The target, an HTH hxlR-type domain-containing protein from Eubacteriales: MISFNNKKYVCLLDFAMDFIRGKWKALILCNLYNEPKRFLELQRMVEGISQKILNQNLKELETDGLVYKVLYAEIPPKIEYYLTDKGKEMTKLIKEFEAWSVKYYPELNGSCEYSSSKDSN

The starting binder, a 119-residue nanobody: EVQLVESGGGVVQPGGSLRLSCAASGFTLELNNMSWVRQAPGKGPEWVSSIYVDGGLLLYADSVKGRFTISRDNSKNTLYLQMNSLRPEDTALYYCAKEDSEDGGHTYSSQGTLVTVSS

This is the structural model for those sequences.
């Protein structure tokens, strides 16, 4: 039994998996891997997520030290979300799940579209 | 199609109050980062306040903090700026702005609403 931040875990694997529990956290982290994104940009890239659920997941990811936000002093100001170093390392592990799917289910098509530096018109 | 129409400006004495409104059409105001920006005669634009979709985060320029309050009414698709304890330096043309998610730019209202604070 492991205790951390008033939570109990069976083992270190249980502890690690808690960082990415649910449908959305892994997808959010992957979409931040190559570049930071604004809130609504993340919502667009993580198809199907509501603003409420995205906000809840981002707050949890920030609390867990995987994501942080930066306020840029522009007129008006903008906010972007970034991976921490811990978040980048977690995301590298997460990408191995997609590689596993490719290996064992090659008949499926649908690699996730991770973020890129593209302008859409 | 995207339109922002401000109202509520006027002439008021120092210490007075005004409430600005910005009626939005062509988009859902609740789903967008929104801001108030002002421009005094002969000066560049100055950011005043923002409301973000990120948890409803509210930000204020130091010059207005504690005196101005940004809010929105989602049923009316309208953004508000409550301005209290007005000072002569608050005299400006006030614009509302919508952040464009595609290119990071902003769509501003075309006219603005004039606030004049004078003795």
């Amino acid at each position: 039994m492991i205790s951390f931040n008033n939570k109990k875990y069976v083992c270190l694997l249980d502890f690690a998996m808690d960082f990415i529990r649910g449908k959305w956290k892994a997808l959010i982290l992957c979409n931040l891997y190559n570049e930071p994104k604004r809130f609504l940009e993340l919502q667009r890239m993580v198809e199907g997520i509501s603003q409420k659920i995205l906000n809840q997941n981002l707050k949890e990811l920030e609390t867990d030290g995987l994501v942080y936000k930066v306020l840029y002093a522009e007129i008006p100001p903008k906010i972007e979300y970034y991976l921490t170093d811990k978040g980048k390392e977690m995301t590298k592990l997460i990408k191995e799940f997609e590689a596993w799917s490719v290996k064992y289910y090659p008949e499926l098509n649908g690699s996730c579209e991770y973020s890129s530096s593209k302008d859409s018109n | 199609e995207v339109q922002l129409v401000e109202s509520g400006g006027g002439v008021v004495q120092p210490g007075g109050s005004l409430r600005l409104s910005c009626a939005a059409s062509g988009f859902t105001l609740e789903l967008n980062n929104m801001s108030w920006v002002r421009q005094a005669p002969g000066k560049g634009p100055e950011w005043v306040s923002s409301i973000y979709v990120d948890g409803g985060l509210l930000l204020y320029a130091d010059s207005v903090k504690g005196r101005f309050t940004i809010s929105r009414d989602n049923s009316k698709n309208t953004l508000y700026l409550q301005m209290n304890s007005l000072r002569p330096e608050d005299t400006a043309l006030y614009y509302c702005a919508k952040e464009d998610s595609e290119d990071g730019g902003h769509t501003y209202s075309s006219q603005g609403t004039l606030v004049t604070v004078s003795s």

The site combined a target loop, Ile75-Pro76-Pro77, with the flanking strands that carry Leu71, Ile79 and Tyr81. It also took in the loop residue Arg38 and a helical surface including Phe39, Leu40, Gln51 and Asn55. In the starting model, the binder's Ser35, Val37, Trp47 and His106 gathered around the target's Pro76, binder residues 52 to 55 met the strands and helices, and the binder's Glu99 paired with the target's Arg38.

Numbering runs sequentially along each chain and follows no antibody scheme. Every structure and binding effect described here was computed, and none was measured.

## Candidate 1: Val53Met

Modelling Val53Met against the target placed it below the starting design. Valine had rested against the target's Phe39 and Leu40, whereas the methionine variant could not be positioned reliably. Both side chains are hydrophobic, so this patch may suit a short, branched shape better than a long, flexible one.

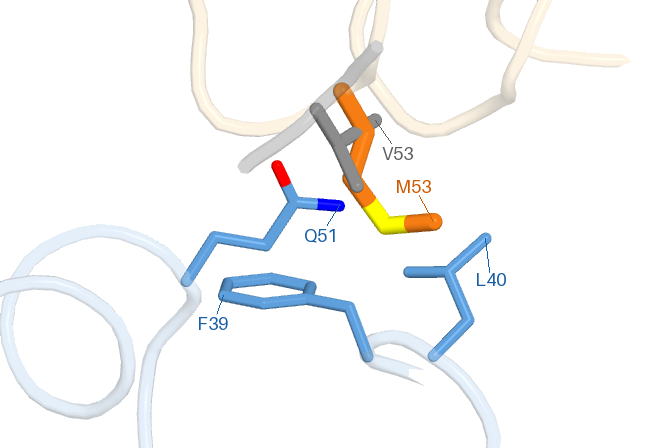
Val53Met laid onto the earlier pose, with the old side chain in gray, the new one in orange and the target's Phe39, Leu40 and Gln51 in blue. In every panel, a dashed line is a polar contact in that particular model; the text follows the consensus of the predictions, so the two can differ.

## Candidate 2: Asp54Gly

Asp54Gly was predicted to make the nanobody a looser binder than the starting design. The aspartate had formed a salt bridge with the target's Lys69 and a hydrogen bond to its Tyr81. Glycine has no side chain to do either job, which plausibly explains why no dependable binding mode emerged.

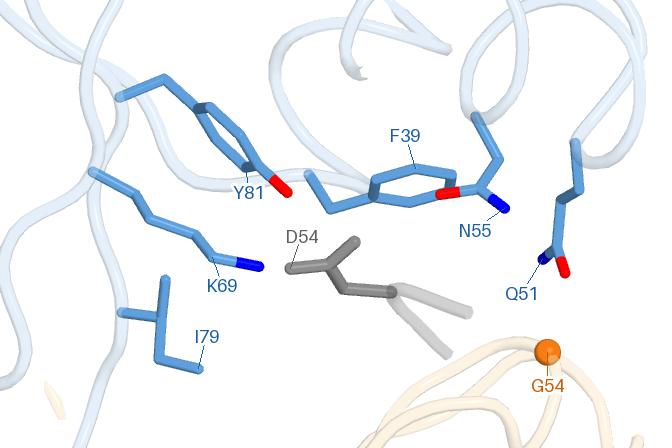
Asp54Gly laid onto the earlier pose, among target residues including Phe39, Lys69 and Tyr81.

## Candidate 3: Tyr52Ile

When introduced into the starting design, Tyr52Ile impaired predicted binding. Tyrosine had lain against the target's Ile79 and hydrogen-bonded to the backbone of its Pro77. The variant's placement was uncertain, but isoleucine lacks both the ring and the hydroxyl, so hydrophobicity alone was probably not enough here.

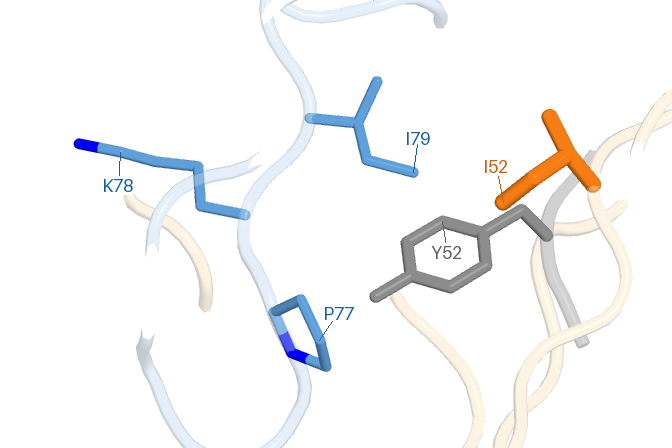
Tyr52Ile beside the target's Pro77, Lys78 and Ile79.

## Candidate 4: Glu99Tyr

The main point about Glu99Tyr was that it weakened the modelled interaction. Glutamate had lain along the target's Arg38 and formed a salt bridge with it, and the tyrosine variant gave no trustworthy complex. An aromatic ring can stack on arginine, but here that possibility apparently did not make up for the missing charge.

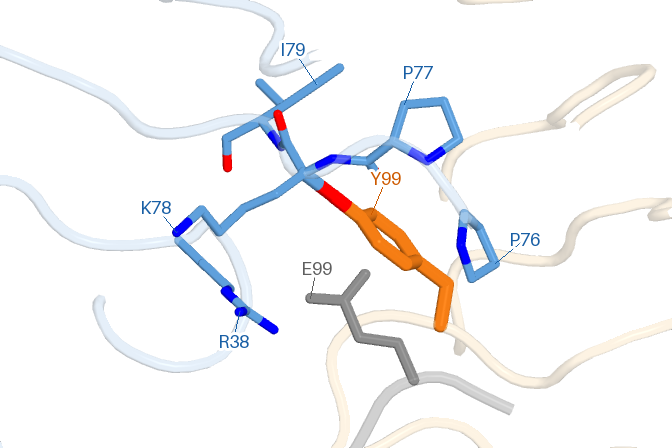
Glu99Tyr with the target's Arg38 and the stretch from Pro76 to Ile79.

## Candidate 5: Gly55Glu

Applied to the starting design, Gly55Glu yielded a binder predicted to be looser. Glycine had hydrogen-bonded through its backbone to the target's Asn55, something glutamate could in principle also do. With no reliable geometry for the variant, the contacts left the loss unexplained.

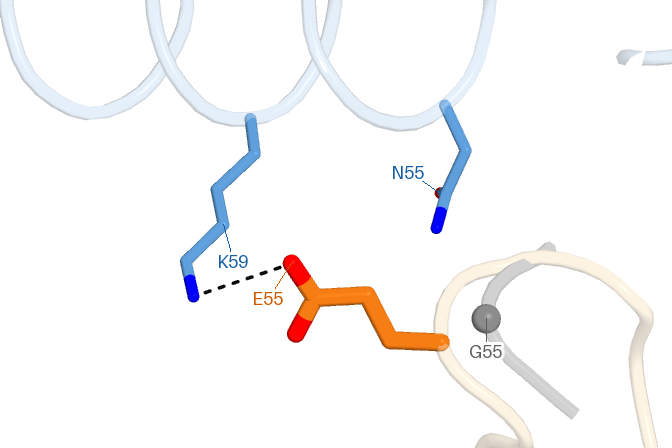
Gly55Glu near the target's Asn55 and Lys59.

## Candidate 6: Asp54Arg

The prediction for Asp54Arg put it below the starting design. A long, positive side chain replaced the carboxylate that had engaged the target's Lys69 and Tyr81, and the binder no longer settled convincingly on the site. Since glycine had also done worse, the simplest reading was that the aspartate itself contributed.

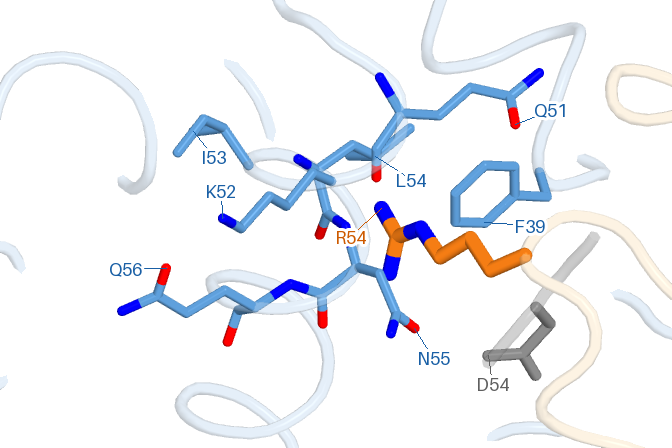
Asp54Arg laid onto the earlier pose, with the target's Phe39 and the stretch from Gln51 to Gln56.

## Candidate 7: Ser35Tyr

Ser35Tyr was expected to loosen binding relative to the starting design. The small serine had sat directly against the target's Pro76. The variant's pose was too uncertain to interpret, though a tyrosine ring may simply have needed space that the proline occupied.

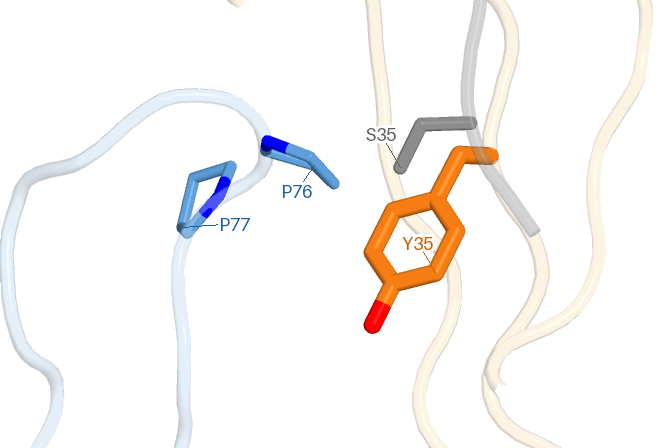
Ser35Tyr next to the target's Pro76 and Pro77.

## Candidate 8: His106Leu

Introducing His106Leu impaired computed binding, so the starting design remained the best design so far. Histidine had also pressed against the target's Pro76, and with leucine no clear arrangement emerged. Proline often packs well on a flat ring, which leucine cannot offer.

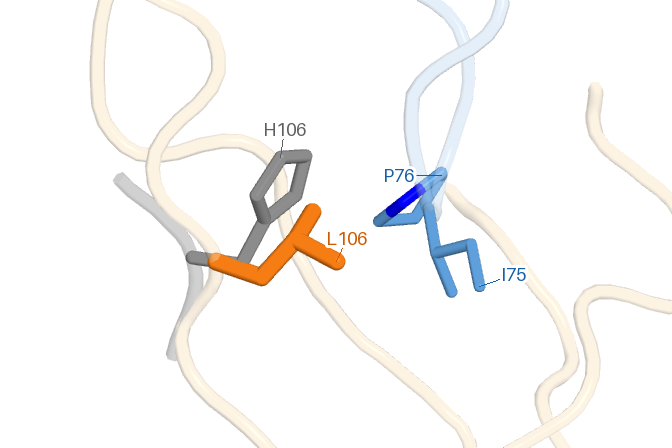
His106Leu laid onto the earlier pose, beside the target's Ile75 and Pro76.

## Candidate 9: Asp103Thr

The thing to know about Asp103Thr was that it greatly strengthened the predicted interaction, and it was carried forward as the best design so far. The aspartate had made no lasting contact with the target, and threonine only grazed the target's Arg38.

The larger changes lay elsewhere. The binder's Glu102 gained a backbone hydrogen bond to that arginine, its Ser101 came to rest against the target's Leu40, and its Val53 gained a backbone hydrogen bond to the target's Asn55. The benefit therefore looked indirect. Replacing one charge in an acidic loop with a neutral, branched residue may have favored a loop shape that fitted the target better.

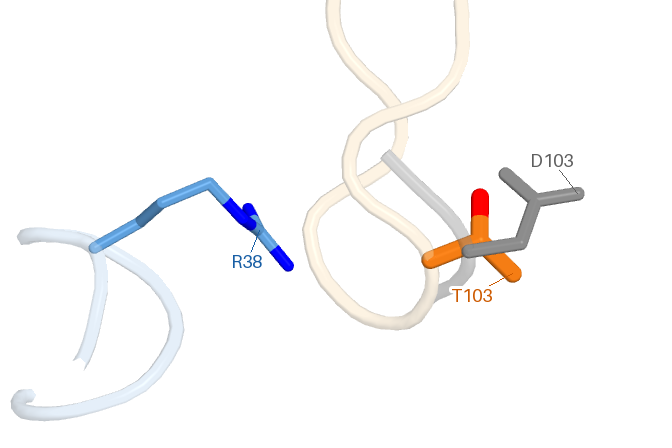
Asp103Thr with the target's Arg38.

## Candidate 10: His106Val

His106Val, applied to the design carrying Thr103, yielded a far looser binder in the prediction. Valine still touched the target's Pro76, as histidine had. However, the binder's Val37 lost contact with that proline, and its Asp100 and Ser101 lost their backbone hydrogen bonds to the target's Arg38. The histidine ring may thus have helped to position the surrounding binder surface.

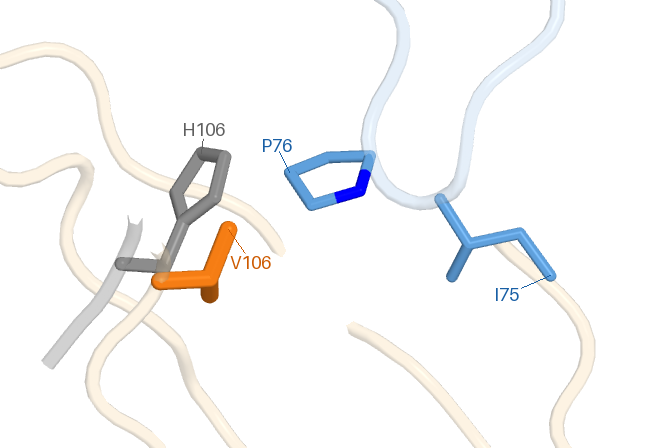
His106Val beside the target's Ile75 and Pro76.

## Candidate 11: Ser35Arg

Modelling placed Ser35Arg far below the best design so far. Serine had fitted against the target's Pro76, while the arginine variant could not be seated with any certainty. Arginine and tyrosine differ chemically but are both much larger than serine, so limited room was the likeliest shared explanation.

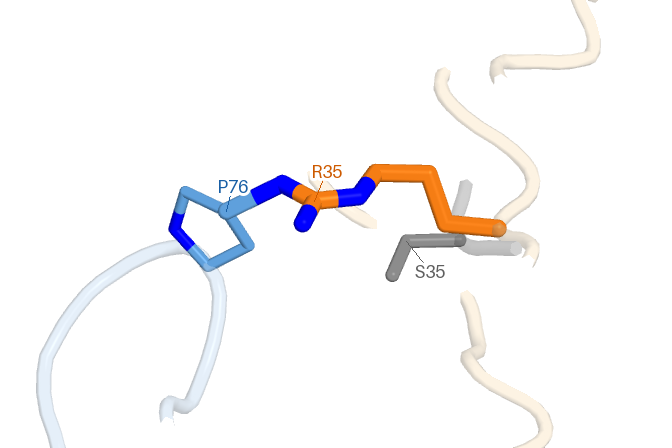
Ser35Arg next to the target's Pro76.

## Candidate 12: Gly104Trp

Gly104Trp was predicted to make the binder far looser than the best design so far. Glycine had only brushed the target's Arg38, and tryptophan packed against it. The binder's Asp54 also gained packing on the target's Tyr81, and its Ser101 a backbone hydrogen bond to the target's Arg44.

In exchange, the binder lost the Glu102 backbone bond to the target's Arg38 and the Val37 contact with the target's Pro76. The loop may have needed glycine's small size or backbone freedom more than it needed extra contact.

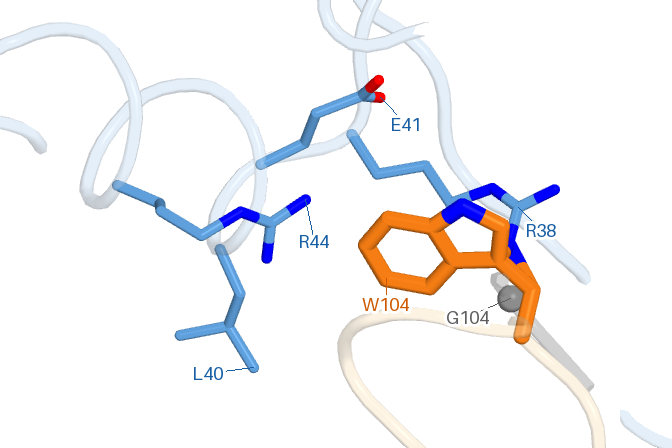
Gly104Trp among the target's Arg38, Leu40, Glu41 and Arg44.

## Candidate 13: Gly55Lys

When added to the best design so far, Gly55Lys improved predicted binding, and it was kept alongside Thr103. Lysine preserved glycine's backbone hydrogen bond to the target's Asn55. Its side chain also lay against the target's Asn55 and Lys59 and reached the target's Glu62 to form a salt bridge. These additions along the helix apparently outweighed the loss of a backbone hydrogen bond from the binder's Asp100 to the target's Arg38.

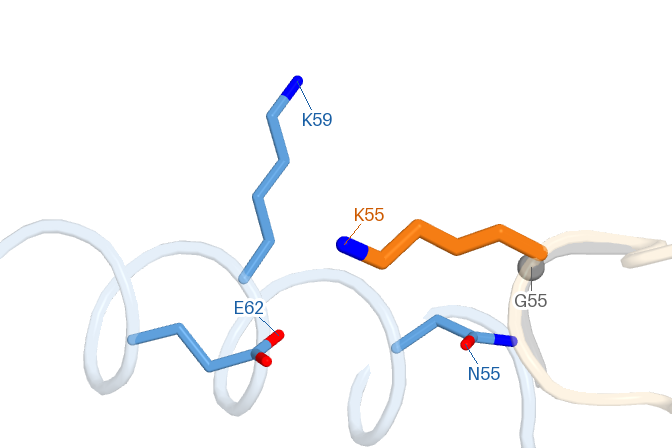
Gly55Lys with the target's Asn55, Lys59 and Glu62.

## Candidate 14: His106Leu

The main point about His106Leu, now tried with Lys55 and Thr103 present, was that it greatly weakened the modelled interaction. Leucine kept histidine's contact with the target's Pro76, and the binder's Leu59 gained one with the target's Pro77. Yet the binder's Ser35 and Val37 both came away from Pro76, and Val37 also left the target's Ile75. As with valine, an aliphatic replacement seemed to reach the proline while disturbing the fit around it.

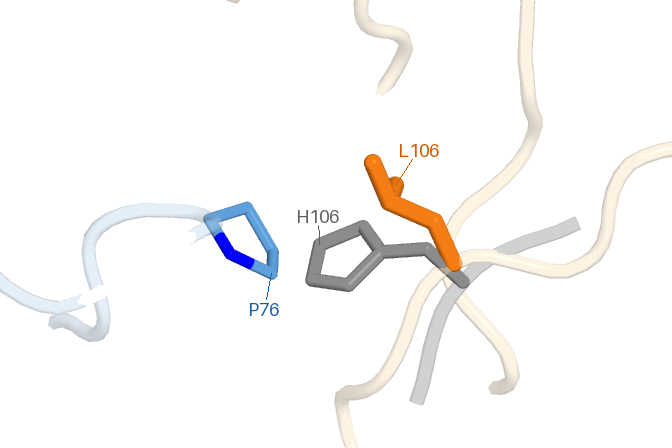
His106Leu beside the target's Pro76.

## Candidate 15: Glu102Trp

Applied to the best design so far, Glu102Trp gave a binder computed to be far looser. Tryptophan retained both the backbone hydrogen bond to the target's Arg38 and the packing against its Arg44, and the binder's Ser101 even added a backbone bond to Arg44. The contacts did not explain the drop. One possibility was that a negative charge near these arginines had helped even without a salt bridge.

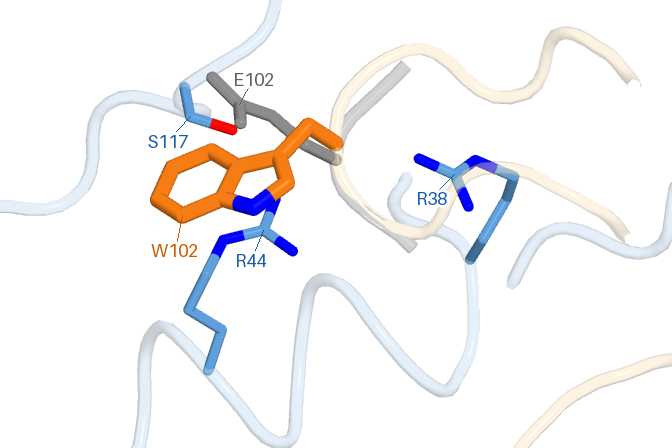
Glu102Trp with the target's Arg38, Arg44 and Ser117.

## Candidate 16: Lys55Asp

The prediction for Lys55Asp placed it above the best design so far, and aspartate was carried forward. The backbone hydrogen bond to the target's Asn55 survived, as did contact with its Lys59. Aspartate gave up lysine's packing on Asn55 and its salt bridge to the target's Glu62, and formed a salt bridge with Lys59 instead. The binder's Glu99 also gained packing against the target's Arg38.

Pairing with Lys59 was plausibly better than laying another positive charge beside it. Charge could not be the whole explanation, however, because glutamate had fared worse than glycine here. Glutamate is longer and was tried before Thr103 was present, so either reach or background could have made the difference.

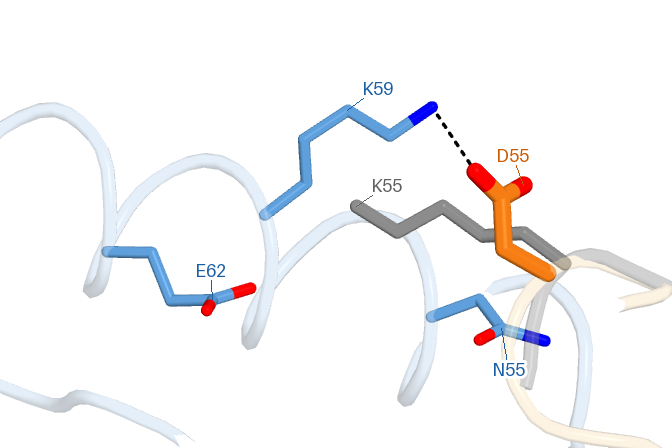
Lys55Asp with the target's Asn55, Lys59 and Glu62.

## Candidate 17: Glu99Leu

Glu99Leu was expected to make the binder looser than the best design so far. Glutamate's packing and salt bridge with the target's Arg38 disappeared, and leucine lay against the target's Pro76 instead.

The binder's Tyr52 and Leu59 gained contact with the target's Pro77, and its Asp54 with the target's Ile79. Meanwhile its Ser35 left Pro76, and its Leu31 lost both packing and a backbone hydrogen bond to the target's Gln51. Together with the tyrosine result, this suggested that the charge pair helped to keep the interface in register.

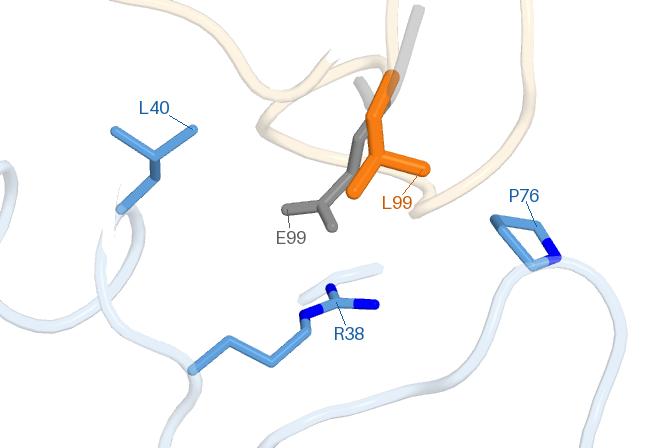
Glu99Leu among the target's Arg38, Leu40 and Pro76.

## The best design overall

The best design carried Gly55Asp/Asp103Thr relative to the start: EVQLVESGGGVVQPGGSLRLSCAASGFTLELNNMSWVRQAPGKGPEWVSSIYVDDGLLLYADSVKGRFTISRDNSKNTLYLQMNSLRPEDTALYYCAKEDSETGGHTYSSQGTLVTVSS

It was predicted to bind far better than the starting design, and its interface was modelled with confidence.

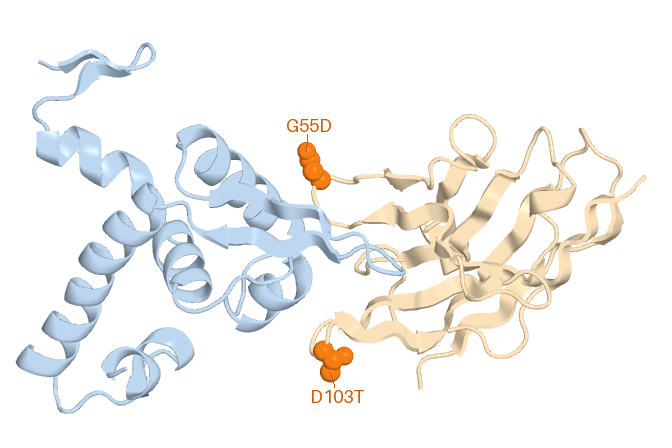
The whole final complex, with the target in pale blue, the binder in pale orange and the side chains from Gly55Asp/Asp103Thr as orange spheres.

## What this target wants from a binder

The predictions favored a close fit around the target's Ile75-Pro76-Pro77 loop, supplied by the binder's small Ser35, hydrophobic Val37 and the rings of Trp47 and His106. The binder's Tyr52 added a hydrogen bond to that loop's backbone and, with Leu59, covered the neighboring strands. Along the helices, the binder's compact Val53 met the target's Phe39 and Leu40, and its Leu31 met the target's Gln51. Binder positions 31, 37, 47 and 59 were never varied, so their roles rested on modelled contacts alone.

Acidic side chains were favored at particular binder positions: Asp55 opposite the target's Lys59, Glu99 opposite its Arg38, Glu102 beside its Arg44, and Asp54 hydrogen-bonded to its Tyr81, although the initial bridge to its Lys69 was absent from the final model. At binder position 103, neutral threonine was much preferred to aspartate, probably because it helped the loop present its backbone to Arg38.

The predictions argued against bulk at binder positions 35 and 104, aliphatic replacements for the rings at 52 and 106, methionine at 53, and removal of the acids at 54, 99 and 102. They favored keeping the fit around the target's Pro76 and Arg38 intact, even over substitutions that added contacts elsewhere.